Reading a binder interface one mutation at a time: a 63-residue minibinder against an anti-sigma factor antagonist

The surface this binder covers is mixed. A greasy patch runs along the target's helices, a polar loop lies beside it, and negatively charged residues sit around the edges. The target is an anti-sigma factor antagonist from Cyanophyceae, a type of protein that helps control bacterial transcription by binding anti-sigma factors. The binder is a minibinder that reaches this surface with its first and third helices and its C-terminal tail.

Everything here, structures and outcomes alike, is computed by a structure prediction model, and no experiment has checked it.

Target sequence: MEIKTLTVEEVTLVELAGEVDANTVPMVQEKVLPLALPSTKIIIDLTKVSYMSSAGLRILLTLYRQTYAQDGKLVLVGLSSEIQDIMSVTGFLDFFTTCETLESGLKVLK
Starting design: SRKERAIRLYKFFIKNFYRAGSKKNEETFLIYLSKVLKVVKILLTLGKEETKRAAFLVVLYFP

Computed backbone of the complex, before any changes:
């Protein structure tokens, strides 16, 4: 799994590639959670994510809670229909602002 | 339907445990499989919103 990070227009963009599961979540926790600084706007680009386990859902929720506690904002982009469906039936989707594309996510965060 | 929701959640939980268990221990995976089957049995008795709440808690606390 690969993680790429950059900043565009005061938004922190995080691209995840591969599978987000119990084996890879420690890397996400180490590299992504520290980016949730006070008042930070974050986009998680999931376009290249092929699989999300329960551990993956938990780390996304942790990131949501941390950004909320810091008065930041979090947007998920590029969810596959399979992952979005699982998030919906498990109640996880209700916590997140989601967009289909990076461009839409940037617009939502203005 | 209850059946469709239960099947989707079953497949999701099995894939979670299979991927985690295959690296740790086959016997541990079989124990988790037994737990998943018990959870699915309960989910088949629940309506849509109850299933959502139960599945949320399972995801939070289940490996």
């Amino acid at each position: 799994m690969e993680i790429k990070t950059l900043t565009v227009e005061e938004v922190t963009l995080v691209e995840l590639a591969g599978e987000v599961d119990a084996n890879t979540v420690p890397m996400v926790q180490e590299k992504v959670l520290p980016l949730a600084l006070p008042s930070t706007k974050i986009i998680i680009d999931l376009t290249k994510v092929s699989y999300m386990s329960s551990a993956g859902l938990r780390i996304l929720l942790t990131l949501y809670r941390q950004t909320y506690a810091q008065d930041g904002k979090l947007v998920l982009v590029g969810l596959s229909s399979e992952i979005q469906d699982i998030m919906s039936v498990t109640g996880f989707l209700d916590f997140f602002t989601t967009c289909e594309t990076l461009e839409s996510g940037l617009k939502v965060l203005k | 339907s209850r059946k469709e929701r239960a099947i989707r959640l079953y497949k999701f939980f099995i894939k979670n445990f299979y991927r985690a268990g295959s690296k740790k221990n086959e016997e541990t995976f079989l124990i988790y499989l037994s737990k998943v089957l018990k959870v699915v049995k309960i989910l088949l008795t629940l309506g849509k919103e109850e299933t959502k709440r139960a599945a949320f808690l399972v995801v939070l606390y289940f490996p």

In the starting model, helix 1 of the binder handles much of the charged rim. Binder R8 forms a salt bridge with target D85, and binder R19 forms salt bridges with target E19 and D21. Between them, binder F12 sits against target S53, S54, L57 and I86, while binder N16 hydrogen-bonds with Y51 and S54. On helix 3, binder F56 rests among target L61, F92 and F95, binder V59 covers S54, L57, T90 and F92, and binder K52 pairs with D94. Each candidate below changes the running best, which at first is this starting design.

The first candidate carries two mutations on helix 3, K48V and T51A. The predicted effect is strongly positive, and this candidate becomes the running best. K48 has no steady partner in the starting model, whereas V48 rests against target V89. T51 makes only slight contact with V89, and A51 makes none that lasts. Elsewhere, binder R5 gains a salt bridge with D85, R8 reaches I86, and F12 loses its contact with L57. A likely reason is that valine suits a greasy neighbor like V89 better than a charged lysine does, but the two mutations arrive together and their shares can't be separated.

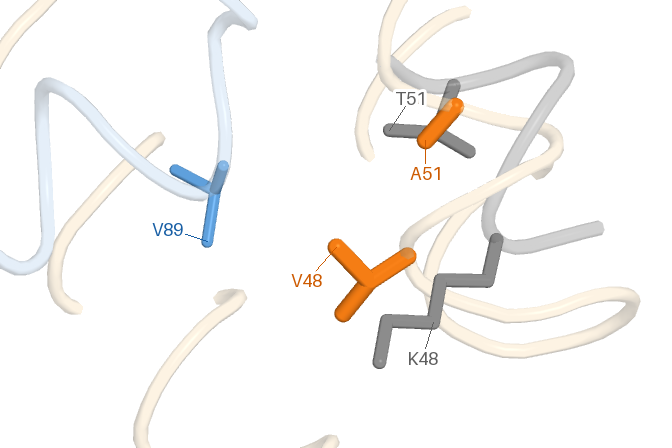
K48V and T51A near target V89, with the old side chains in gray, the new ones in orange and the target in blue. These views use one predicted model apiece and draw its polar contacts as dashes; the text goes by what most predictions agree on, which may be fewer bonds.

Next comes K15R, on helix 1, where K15 lies against target Y51. The predicted effect is neutral, so the running best stays. R15 keeps the same contact with Y51. Both side chains are long and positively charged, which probably explains why the model hardly distinguishes them.

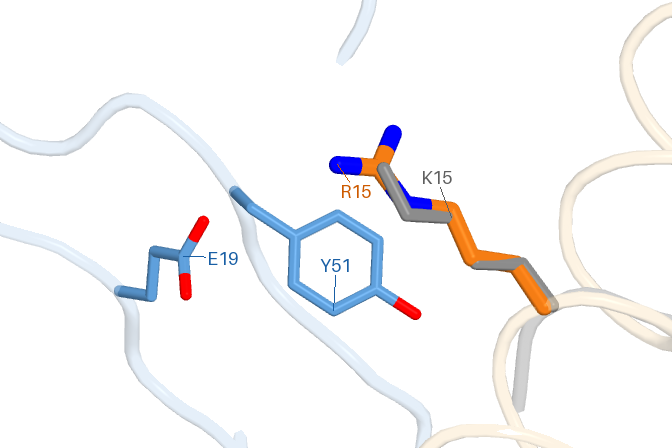
K15R beside target E19 and Y51.

K52L changes a helix 3 residue at the charged rim. The modelled interface deteriorates sharply, and the mutation is dropped. In the running best, K52 lies against target G91 and forms a salt bridge with D94. With L52, the model no longer settles on a reliable placement, so no replacement contacts can be read. Leucine has no charge to offer D94, and the loss of that pairing is the probable cause.

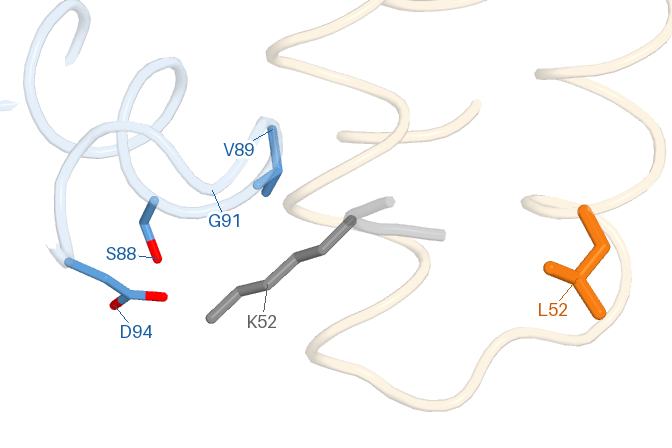
K52L, laid onto the earlier design's pose, with target S88, V89, G91 and D94.

F13L trims an aromatic residue on helix 1, next door to F12. The predicted effect is close to nil, and the running best is unchanged. F13 only grazes target S54, and L13 has no lasting contact at all. Around it, F12 regains L57 while V48 loses V89. With so little resting on this side chain, its replacement probably has little to disturb.

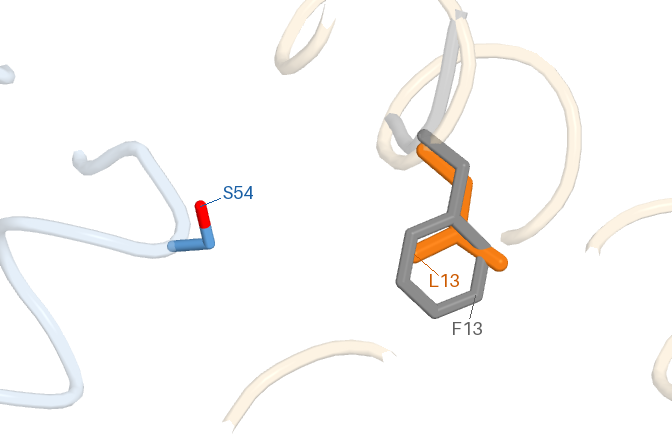
F13L near target S54.

The next candidate pairs R5E, near the start of helix 1, with L60A, near the end of helix 3. Its predicted effect is strongly negative, and neither mutation is kept. R5 forms a salt bridge with target D85, hydrogen-bonds with S88 and touches V89. L60 has only light contact with R58, L61 and F92. Glutamate would set a negative charge facing the negative D85, so R5E is the natural suspect, but L60A may contribute and nothing here separates the two.

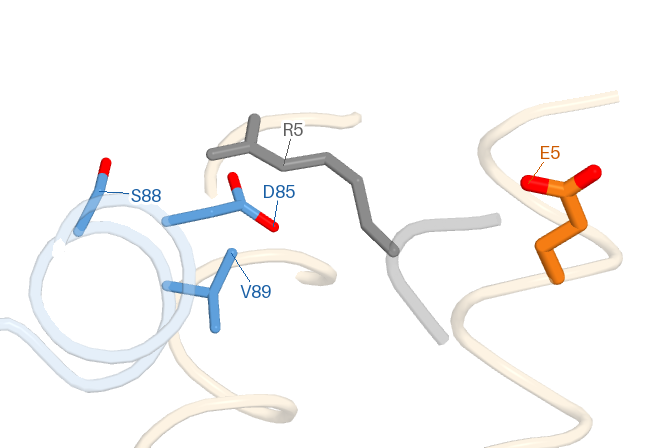
R5E, laid onto the earlier design's pose, with target D85, S88 and V89.

R19F swaps a charged residue on helix 1 for an aromatic one. The modelled interface deteriorates badly, and R19 stays. This arginine forms salt bridges with target E19 and D21 and also lies against Y51. Phenylalanine could in principle suit a tyrosine, but it has no charge for the two acids, which is the likeliest reason the model loses its grip on the pose.

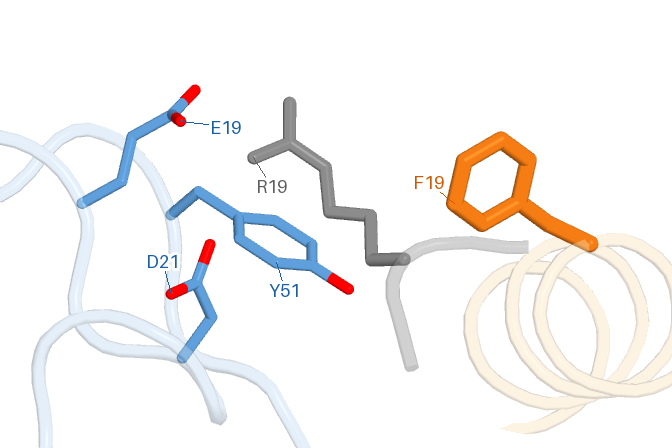
R19F, laid onto the earlier design's pose, with target E19, D21 and Y51.

F12L keeps a greasy side chain on helix 1 but removes its ring. The predicted effect is again strongly negative, and the running best holds. F12 sits against target S53 and I86, and the model finds no dependable placement once leucine takes over. Leucine is hydrophobic too, so greasiness alone seems not to be enough here; the size and flat ring of phenylalanine may matter.

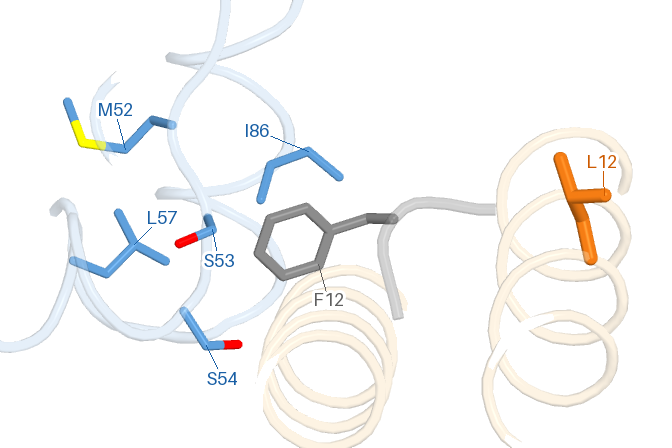
F12L, laid onto the earlier design's pose, with target M52, S53, S54, L57 and I86.

L60I is a gentle change on helix 3, between two side chains of the same size and character. The modelled interface neither improves nor deteriorates, and L60 remains. Leucine has only slight contact with target R58, L61 and F92, while isoleucine settles more firmly against F92. That extra contact brings no predicted gain, and the contacts don't show why.

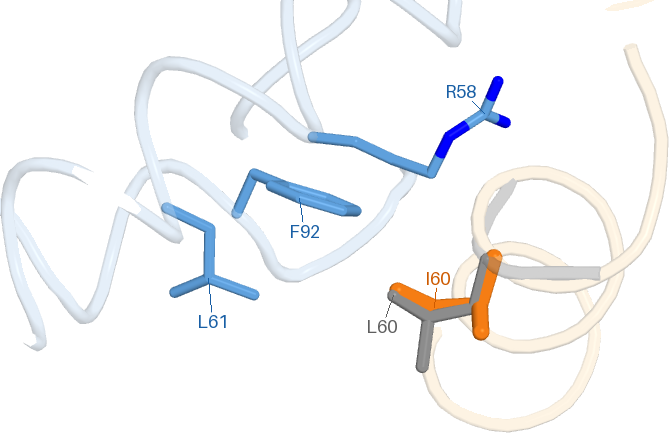
L60I near target R58, L61 and F92.

R8F replaces another helix 1 arginine with phenylalanine. The modelled interface deteriorates heavily, and the mutation is not carried forward. R8 forms a salt bridge with target D85 and also lies against D85 and I86. An aromatic ring might get along with I86, but it cannot answer the charge on D85, and that is the plausible weak point.

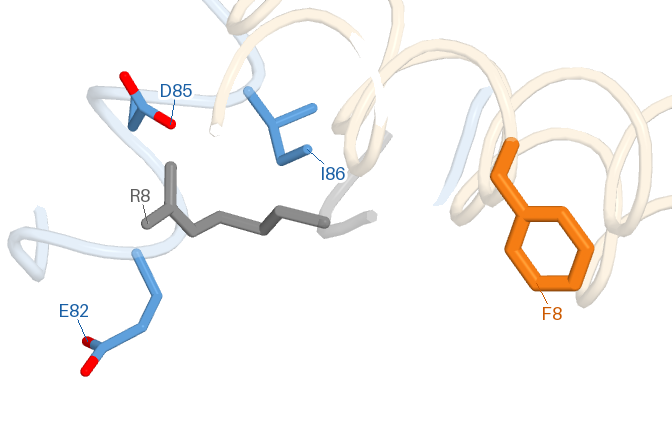
R8F, laid onto the earlier design's pose, with target E82, D85 and I86.

K15N returns to the position facing target Y51, this time with a shorter, uncharged side chain. The predicted effect is about zero, so the running best still stands. N15 keeps contact with Y51 and adds a hydrogen bond to it. Together with the earlier arginine, this suggests that the position accepts different polar side chains, with or without a positive charge.

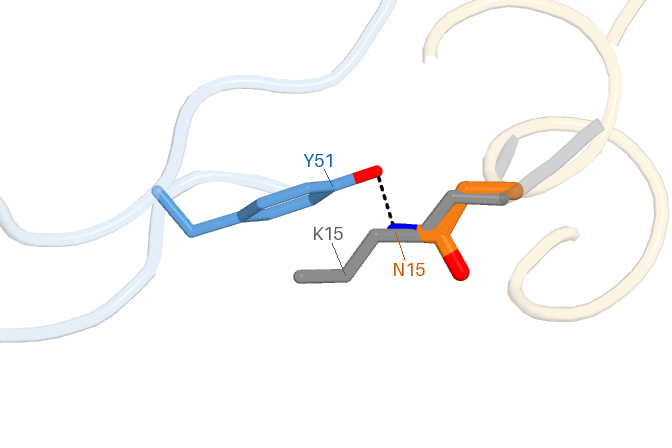
K15N beside target Y51.

R19I tests a greasy but non-aromatic side chain at position 19. Its predicted effect is strongly negative, and R19 is retained. The salt bridges with target E19 and D21 have no counterpart in isoleucine, and the model can't place the binder reliably. As with phenylalanine at this position, the missing positive charge is the simplest explanation.

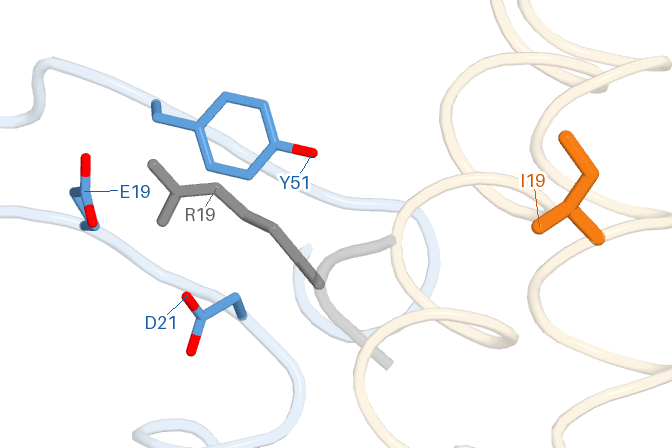
R19I, laid onto the earlier design's pose, with target E19, D21 and Y51.

Two mutations come together in the next candidate: K15I on helix 1 and F56Q on helix 3. The modelled interface deteriorates severely, and both are discarded. K15 touches target Y51, while F56 sits among L61, F92 and F95. Glutamine brings a polar group into that greasy, aromatic surrounding, which makes F56Q a reasonable suspect. Isoleucine at position 15 is not tested alone, however, so the blame stays shared.

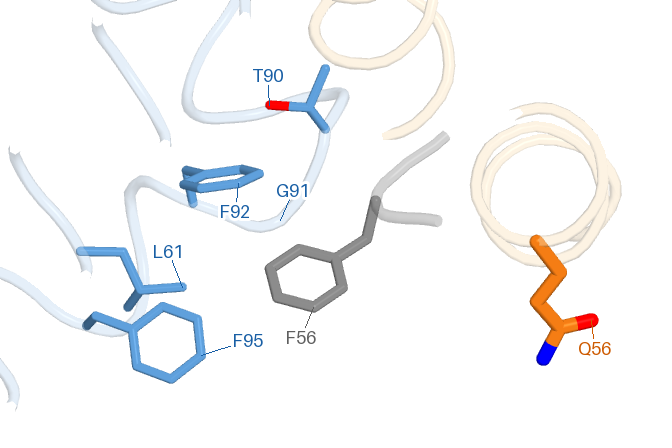
F56Q, laid onto the earlier design's pose, with target L61, T90, G91, F92 and F95.

R8K and R19K, both on helix 1, turn two arginines into lysines in one candidate. The predicted effect is strongly negative, and the arginines stay. R8 pairs with target D85, and R19 pairs with E19 and D21 while resting against Y51. Lysine keeps the positive charge, so charge alone seems not to satisfy at least one of these sites. Arginine's larger, flatter charged group may be what is missed, though the pair doesn't reveal where.

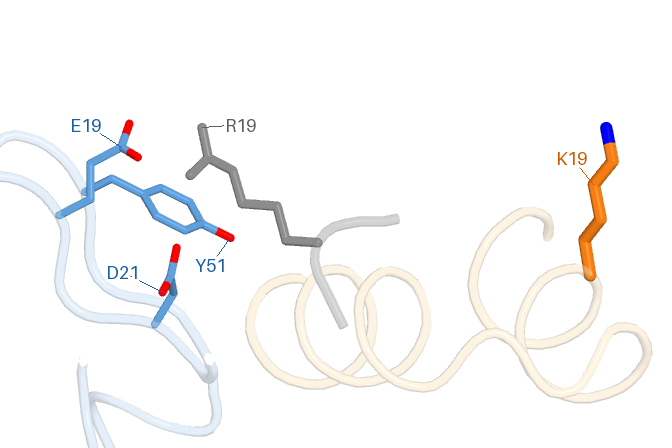
R19K, laid onto the earlier design's pose, with target E19, D21 and Y51.

F12M gives position 12 a long, flexible, greasy side chain. The modelled interface deteriorates greatly, and F12 keeps its place beside target S53 and I86. Methionine, like leucine before it, is hydrophobic but has no ring, so the result fits the idea that this spot calls for an aromatic side chain.

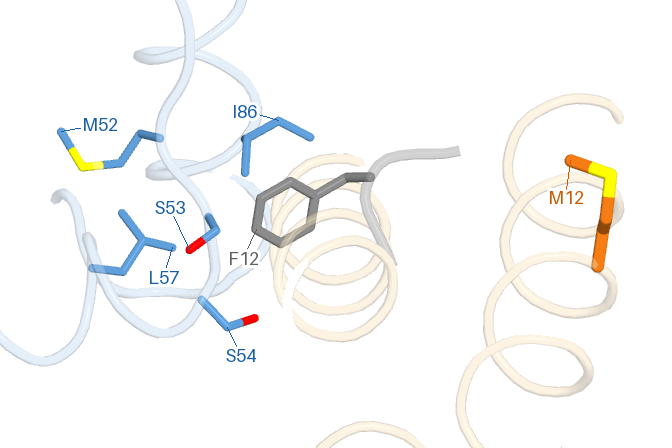
F12M, laid onto the earlier design's pose, with target M52, S53, S54, L57 and I86.

R8L on helix 1 is joined by P63K at the very end of the chain. The predicted effect is strongly negative, and the running best is kept. R8 provides the salt bridge with target D85, while P63 only brushes S54 and R58. Leucine removes the charge that D85 pairs with, so R8L is the likelier culprit, but P63K is never tried alone and can't be cleared.

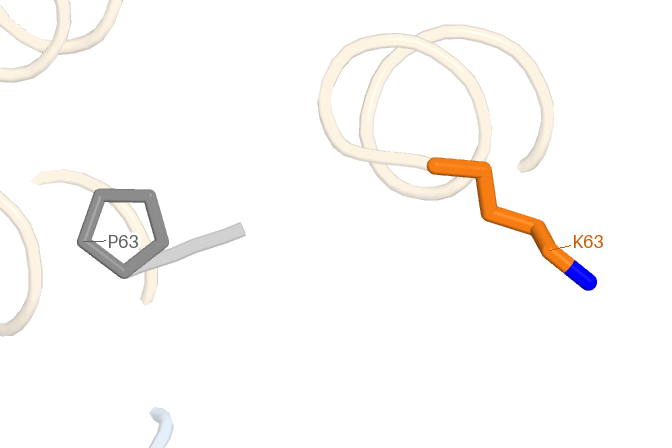
P63K, laid onto the earlier design's pose, with no target residue close enough to be drawn.

N16S shortens a polar side chain in the middle of helix 1. The predicted effect is positive, a plain gain though not among the largest shifts, and this candidate becomes the running best. N16 hydrogen-bonds with target Y51 and S54, including the backbone of S54. S16 gives up the bond to Y51 but keeps the one to the S54 backbone. Nearby, F12 gains contact with S54 and L57, and R19 with D21, while R8 loses some contact with D85. The smaller side chain may leave its neighbors more room to settle.

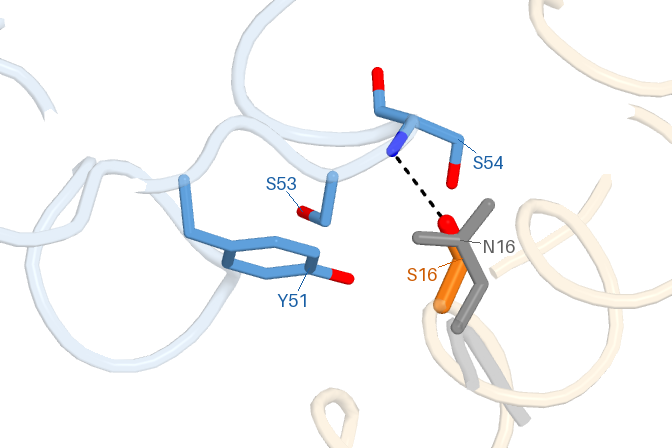
N16S near target Y51, S53 and S54.

The overall best is therefore the starting design with K48V, T51A and N16S, and its predicted improvement over the start is large.

Final design: SRKERAIRLYKFFIKSFYRAGSKKNEETFLIYLSKVLKVVKILLTLGVEEAKRAAFLVVLYFP

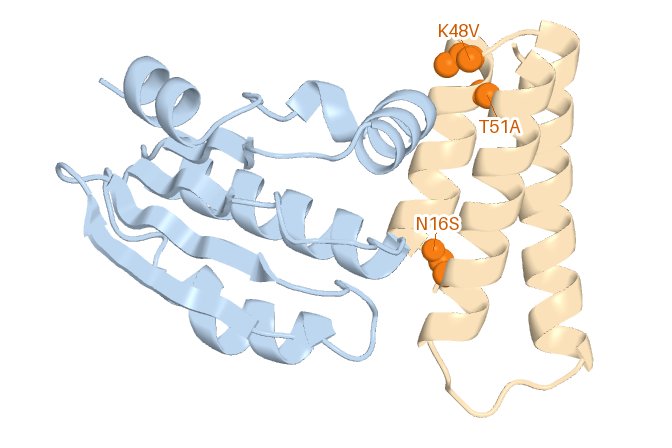
The whole final complex, with the target in pale blue, the binder in pale orange and the side chains that differ from the start as orange spheres.

What does this target want from a binder? The predictions favor positive charge at the acidic rim. Position 19 needs arginine facing E19 and D21, since phenylalanine and isoleucine each fail there alone. Position 8 also favors arginine, facing D85: phenylalanine fails alone, and leucine fails alongside another mutation. Lysine is a doubtful substitute, because it is tried at both positions only at once. Lysine at position 52 suits D94, and leucine does not replace it. Arginine at position 5 also pairs with D85, though the evidence against glutamate there is shared with L60A.

The greasy center favors shape as well as hydrophobicity. Position 12 wants phenylalanine, as neither leucine nor methionine holds up. Phenylalanine at position 56 matches L61, F92 and F95, and glutamine looks risky there, with the doubt that comes from a paired test. Valine at position 48 goes with the first large gain, shared with T51A. V59 covers much of the same greasy patch but is never varied.

Beside the polar loop, a small serine at position 16 is favored over asparagine, keeping its bond to the S54 backbone. Position 15 is forgiving among lysine, arginine and asparagine. Positions 13 and 60 tolerate the mild swaps to leucine and isoleucine. The main things to avoid are uncharged side chains opposite the acids and ringless ones at position 12.